Side-chain swaps in a minibinder against a DUF86 domain-containing protein

The starting design was a 64-residue minibinder that laid its first and third helices against a mostly helical face of a DUF86 domain-containing protein from Betaproteobacteria. However believable, the structures and binding effects described here were computed, not measured.

Target: MSLDNDKSLIYLQYMQQAINDILEHTHNLTYEAFVKDKAKRQATQLNFIILGENAGRLLNQKDKFKDIEEIFKLSKTMRNFITHQYEDVSLTLIYATAKTDIPDLQIVINKLVKSLHQTPPDPEMEI

Starting binder: MKKEGYRSLVKALIYIMNEENLDEGESILRRAARHPDPEIREMAEDLLPKLEEARERKERRRRQ

The binder's first helix ran from the target's Asp104 past Ala96 and Leu93 to Phe81, while its third stretched from the target's Tyr31 to Tyr86. Each round was compared with the parent sequence, the best design so far, and swaps were carried forward only where stated.

1. The first round put aspartate in place of Glu39, a third-helix residue that rested on the target's Tyr31 and hydrogen-bonded to its backbone. Predicted binding was weaker, and the binder could not be placed reliably. Aspartate, one methylene shorter, probably could not reach that backbone.

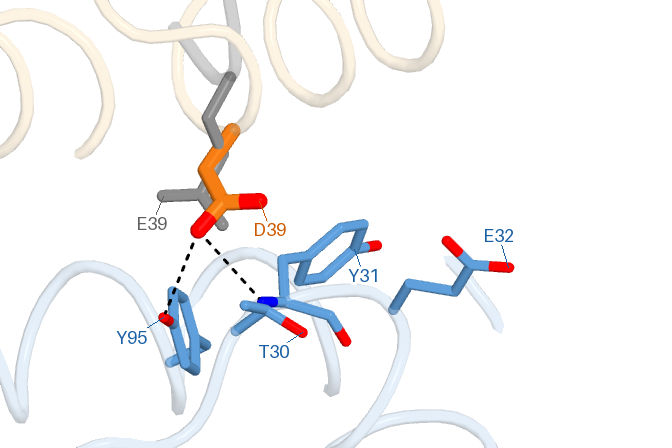
Aspartate (orange) in place of binder Glu39 (gray), with target Thr30, Tyr31, Glu32 and Tyr95 in blue. Only one of the repeated predictions is pictured each time, with dashes for its possible hydrogen bonds; the text counts only contacts that most of the models share.

2. Valine went in place of Ile14, which met the target's Leu74 from the first helix, and glycine in place of Glu39, the partner of target Tyr31. The pair came out far behind in the prediction, with no dependable pose. Both swaps removed contacting atoms, but their effects could not be separated.

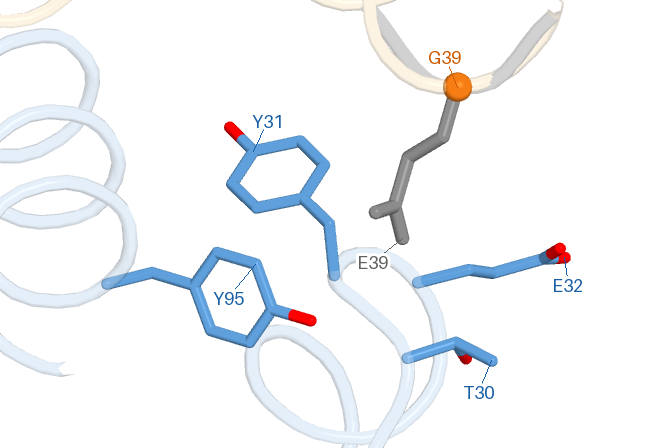
Glycine in place of binder Glu39, laid onto the parent's pose near target Tyr31 and Tyr95.

3. Leucine was tried in place of Asn21, a binder loop residue without lasting target contact. The swap was predicted to be harmful. The pose became uncertain, for reasons the contacts did not explain.

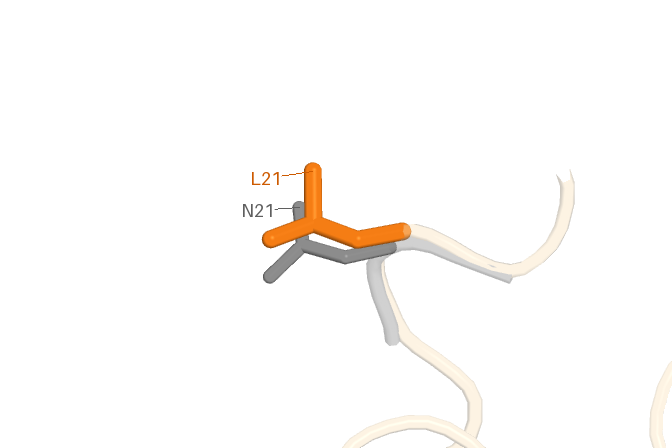
Leucine in place of binder Asn21, with no target residue near enough to draw.

4. This round put leucine in place of Val10, which nestled against the target's Leu93, Ala96 and Thr97 from the first helix. The variant was a poorer predicted binder and lacked a trustworthy placement. Leucine may have been too large for a snug site.

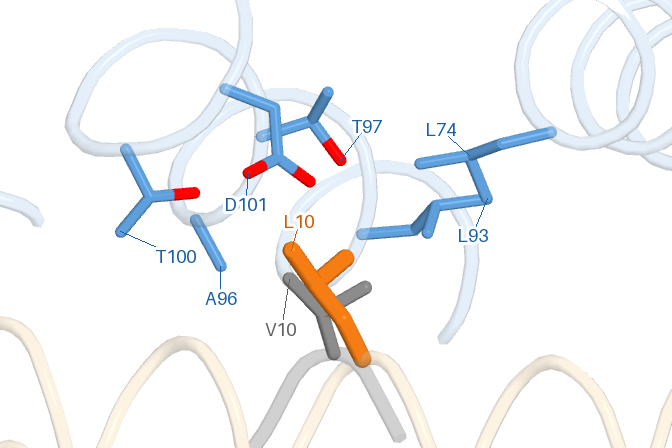
Leucine in place of binder Val10, near target Leu93, Ala96 and Thr97.

5. Phenylalanine went in place of Met17, a first-helix residue touching the target's Phe81, Val89, Ser90 and Leu93. Predicted binding was weaker, and no clear pose emerged. In this sequence, a rigid ring perhaps fitted less readily than flexible methionine.

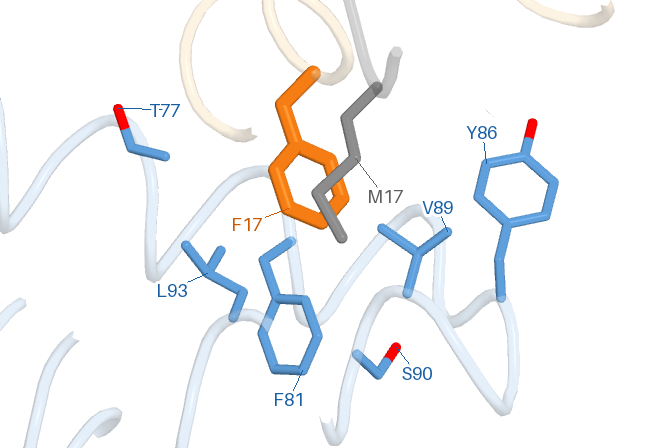
Phenylalanine in place of binder Met17, near target Phe81, Val89 and Leu93.

6. Histidine was tried in place of Met17, at the same patch around target Phe81 and Val89. The swap was expected to reduce affinity. The binder's placement was doubtful, and a polar ring plausibly suited these greasy neighbours poorly.

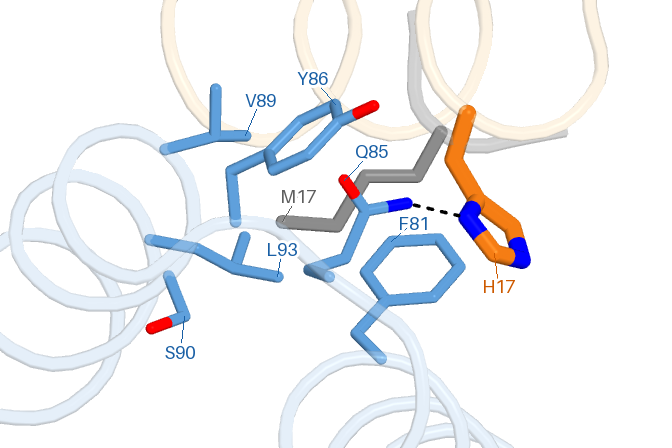
Histidine in place of binder Met17, near target Phe81, Gln85 and Val89.

7. Glutamate went in place of Asn18, which leaned on the target's Phe81 from the first helix. Predicted binding was stronger, and Glu18 joined the parent sequence. It only grazed the target's Thr77 and Phe81, so contacts hardly explained the gain; glutamate's greater preference for helices may have contributed.

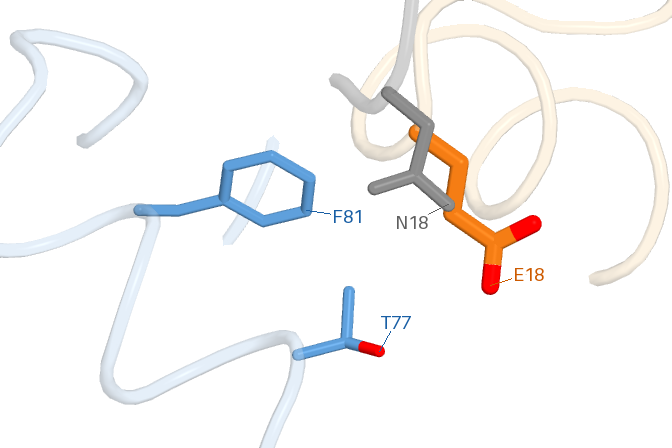
Glutamate in place of binder Asn18, beside target Thr77 and Phe81.

8. This round put leucine in place of Met43, which lay against the target's Tyr31 and Tyr95 from the third helix. The variant was a much poorer predicted binder, without a reliable pose. Both residues are hydrophobic, so shape probably made the difference.

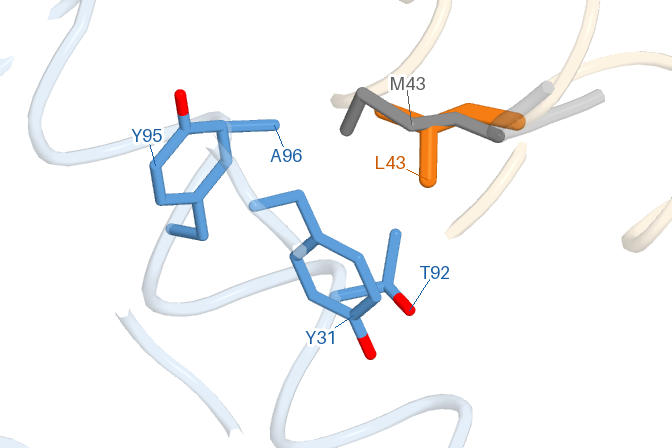
Leucine in place of binder Met43, near target Tyr31 and Tyr95.

9. Aspartate was tried in place of Glu18, which brushed the target's Thr77 and Phe81. It came out behind in the prediction. Aspartate kept the charge but made no persistent contact, suggesting that length or helix preference mattered.

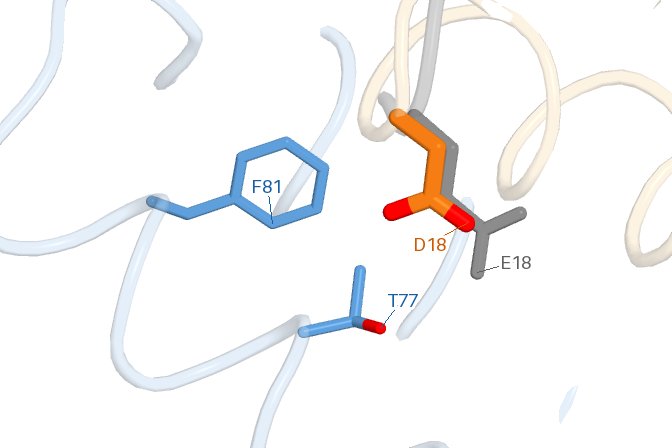
Aspartate in place of binder Glu18, beside target Thr77 and Phe81.

10. Aspartate again went in place of Glu39, which now touched and hydrogen-bonded to both Tyr31 and Tyr95 of the target. Predicted binding was far weaker. No convincing pose remained, again consistent with a need for glutamate's reach.

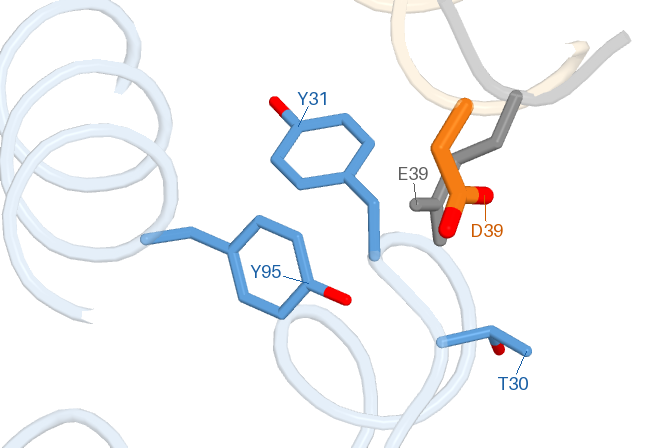
Aspartate in place of binder Glu39, near target Thr30, Tyr31 and Tyr95.

11. Alanine went in place of first-helix Tyr6, which covered the target's Tyr95, Lys99 and Thr100, and isoleucine in place of third-helix Arg57, which touched and hydrogen-bonded to target Tyr86. Together they were predicted to be very harmful. The pose was unresolved, possibly through loss of the aromatic surface, the hydrogen bond or both.

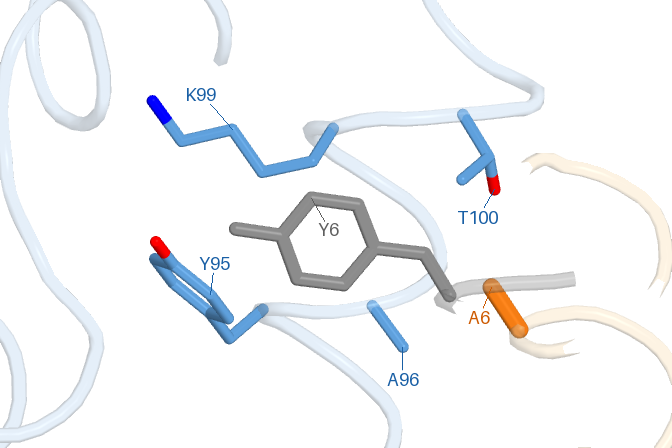
Alanine in place of binder Tyr6, near target Tyr95, Lys99 and Thr100.

12. Phenylalanine was tried in place of Met43, the neighbour of target Tyr31 and Tyr95. The swap was expected to reduce affinity sharply, and it left the placement uncertain. A bulky ring may have crowded the tyrosines.

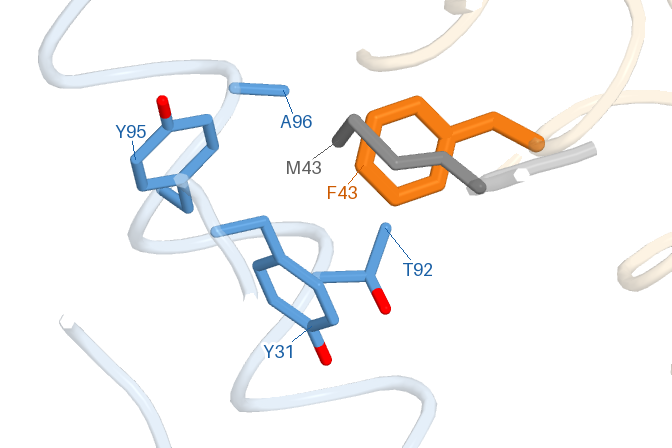
Phenylalanine in place of binder Met43, near target Tyr31 and Tyr95.

13. This round combined phenylalanine in place of Met17, then touching target Thr77, Phe81, Val89 and Ser90, with isoleucine in place of Met43, touching target Tyr31 and Tyr95. The pair came out ahead in the prediction, and both swaps entered the parent sequence. Phe17 met the target's Phe81, Gln85 and Val89, while Ile43 kept only Tyr31. The binder's Leu13 shifted from target Val89 to Phe81, its Glu18 hydrogen-bonded to target Thr77, and its Glu39 reached target Thr30. Meanwhile its Ile16 left target Val89, and its Glu19 lost a hydrogen bond to target Tyr86. Since phenylalanine alone had fallen behind in round 5, its fit may have depended on Ile43, Glu18 or both.

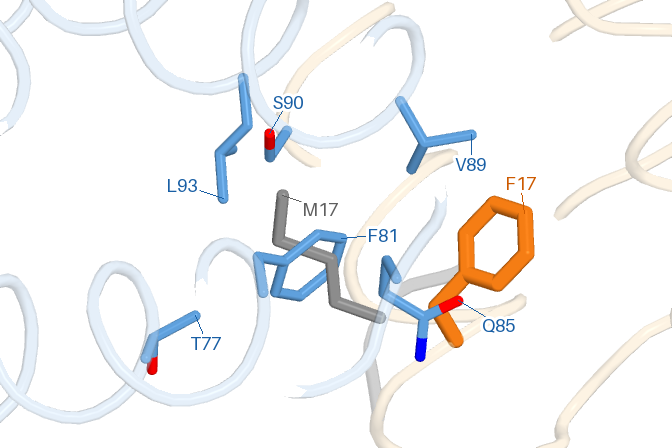
Phenylalanine in place of binder Met17, near target Phe81, Gln85 and Val89.

14. Serine went in place of Phe17, whose ring pressed on the target's Phe81, Gln85 and Val89. Predicted binding was much weaker, with no credible pose. A small polar side chain presumably left this largely hydrophobic patch uncovered.

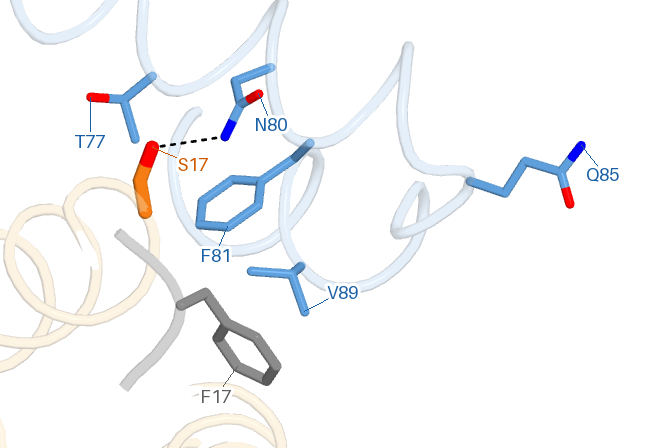
Serine in place of binder Phe17, near target Phe81, Gln85 and Val89.

15. Leucine went in place of Phe17, at that same patch, and valine in place of third-helix Lys50, which formed a salt bridge with target Asp88 and lay along Val89. The result was a far poorer predicted binder. Leu17 contacted the target's Phe81, Tyr86 and Val89, but Val50 merely skimmed Val89. Among other shifts, the binder's Arg7 lost its salt bridge to target Asp104, and its Glu18 lost the hydrogen bond to target Thr77. The missing charge pairs probably mattered, though neither swap was tested alone.

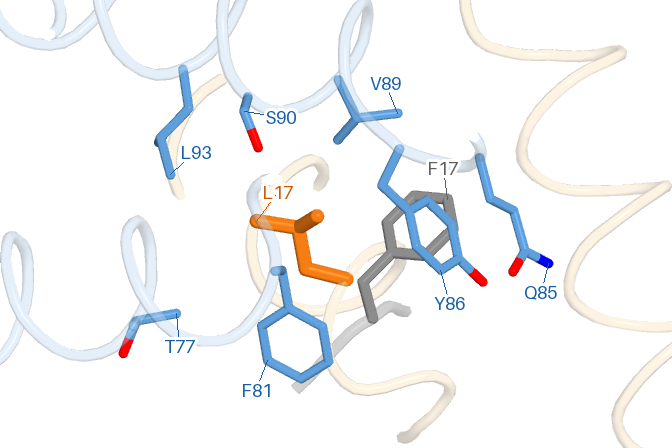
Leucine in place of binder Phe17, near target Phe81, Tyr86 and Val89.

16. Methionine was tried in place of Ile14, which by then rested on the target's Thr77. The swap was predicted to be very harmful, and the binder had no well-defined placement. The longer, floppier chain may have fitted less well than compact isoleucine.

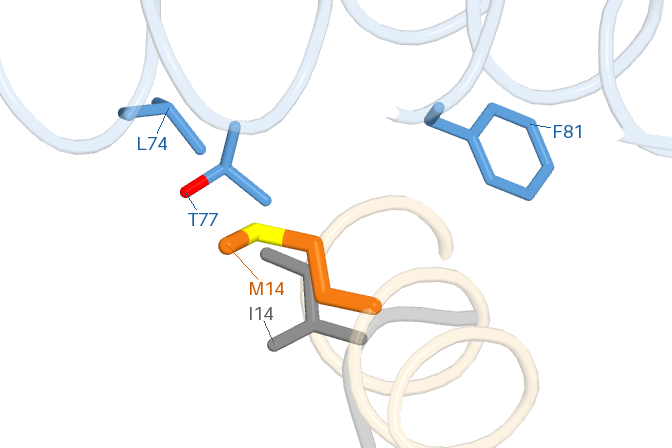
Methionine in place of binder Ile14, near target Leu74, Thr77 and Phe81.

17. Isoleucine went in place of Glu42, a third-helix residue whose negative charge sat near the target's Glu32. The swap was expected to enhance affinity and was kept in the parent sequence. Ile42 made no lasting target contact, and the binder's Glu39 lost touch with target Thr30. Relief of charge repulsion was the likeliest explanation.

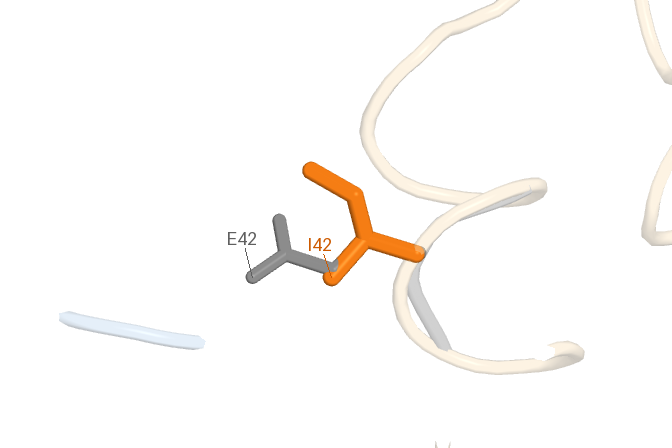
Isoleucine in place of binder Glu42, with no target residue near enough to draw.

18. Asparagine returned in place of Glu18, which lightly touched the target's Thr77 and Phe81. The variant came out far behind in the prediction and could not be positioned reliably. As in rounds 7 and 9, glutamate's length or helix preference seemed to matter.

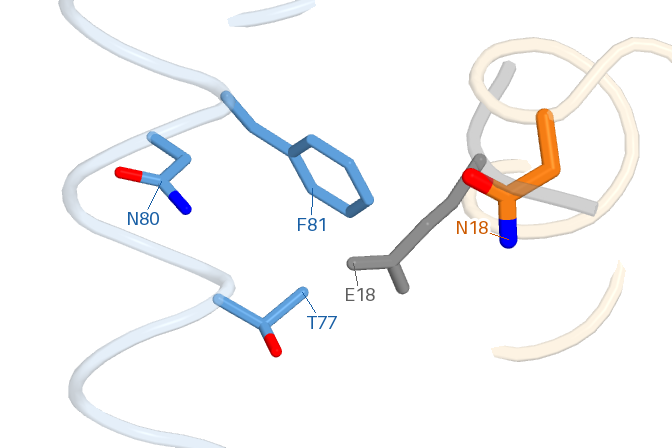
Asparagine in place of binder Glu18, near target Thr77, Asn80 and Phe81.

The best design came from round 17 and carried Phe17, Glu18, Ile42 and Ile43. It was a far better predicted binder than the start, with a confidently modelled interface.

Final binder: MKKEGYRSLVKALIYIFEEENLDEGESILRRAARHPDPEIRIIAEDLLPKLEEARERKERRRRQ

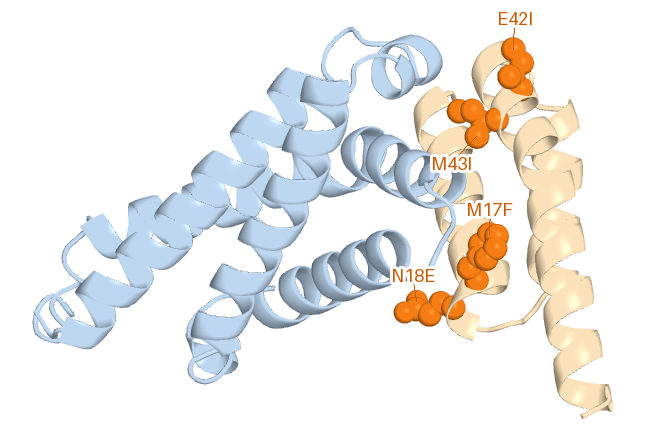
The final complex, with the target pale blue, the binder pale orange and the changed side chains as orange spheres.

Against this target, the predictions favored a hydrophobic first-helix face: compact Val10 on target Leu93 and Ala96, Leu13 and Phe17 around target Phe81, and isoleucine retained at binder position 14. The binder's Tyr6 lay on target Tyr95, and its Arg7 and Lys50 paired with target Asp104 and Asp88, although none of these was varied alone. At target Tyr31, the predictions favored the binder's long, hydrogen-bonding Glu39, with Ile43 supported only in company with Phe17. At the margins they preferred glutamate at binder position 18 and an uncharged residue at 42, near target Glu32. The binder changes they disfavored included shortened acids at 18 or 39, polar residues at 17, leucine at 10 or 21, methionine at 14, and leucine or phenylalanine at 43.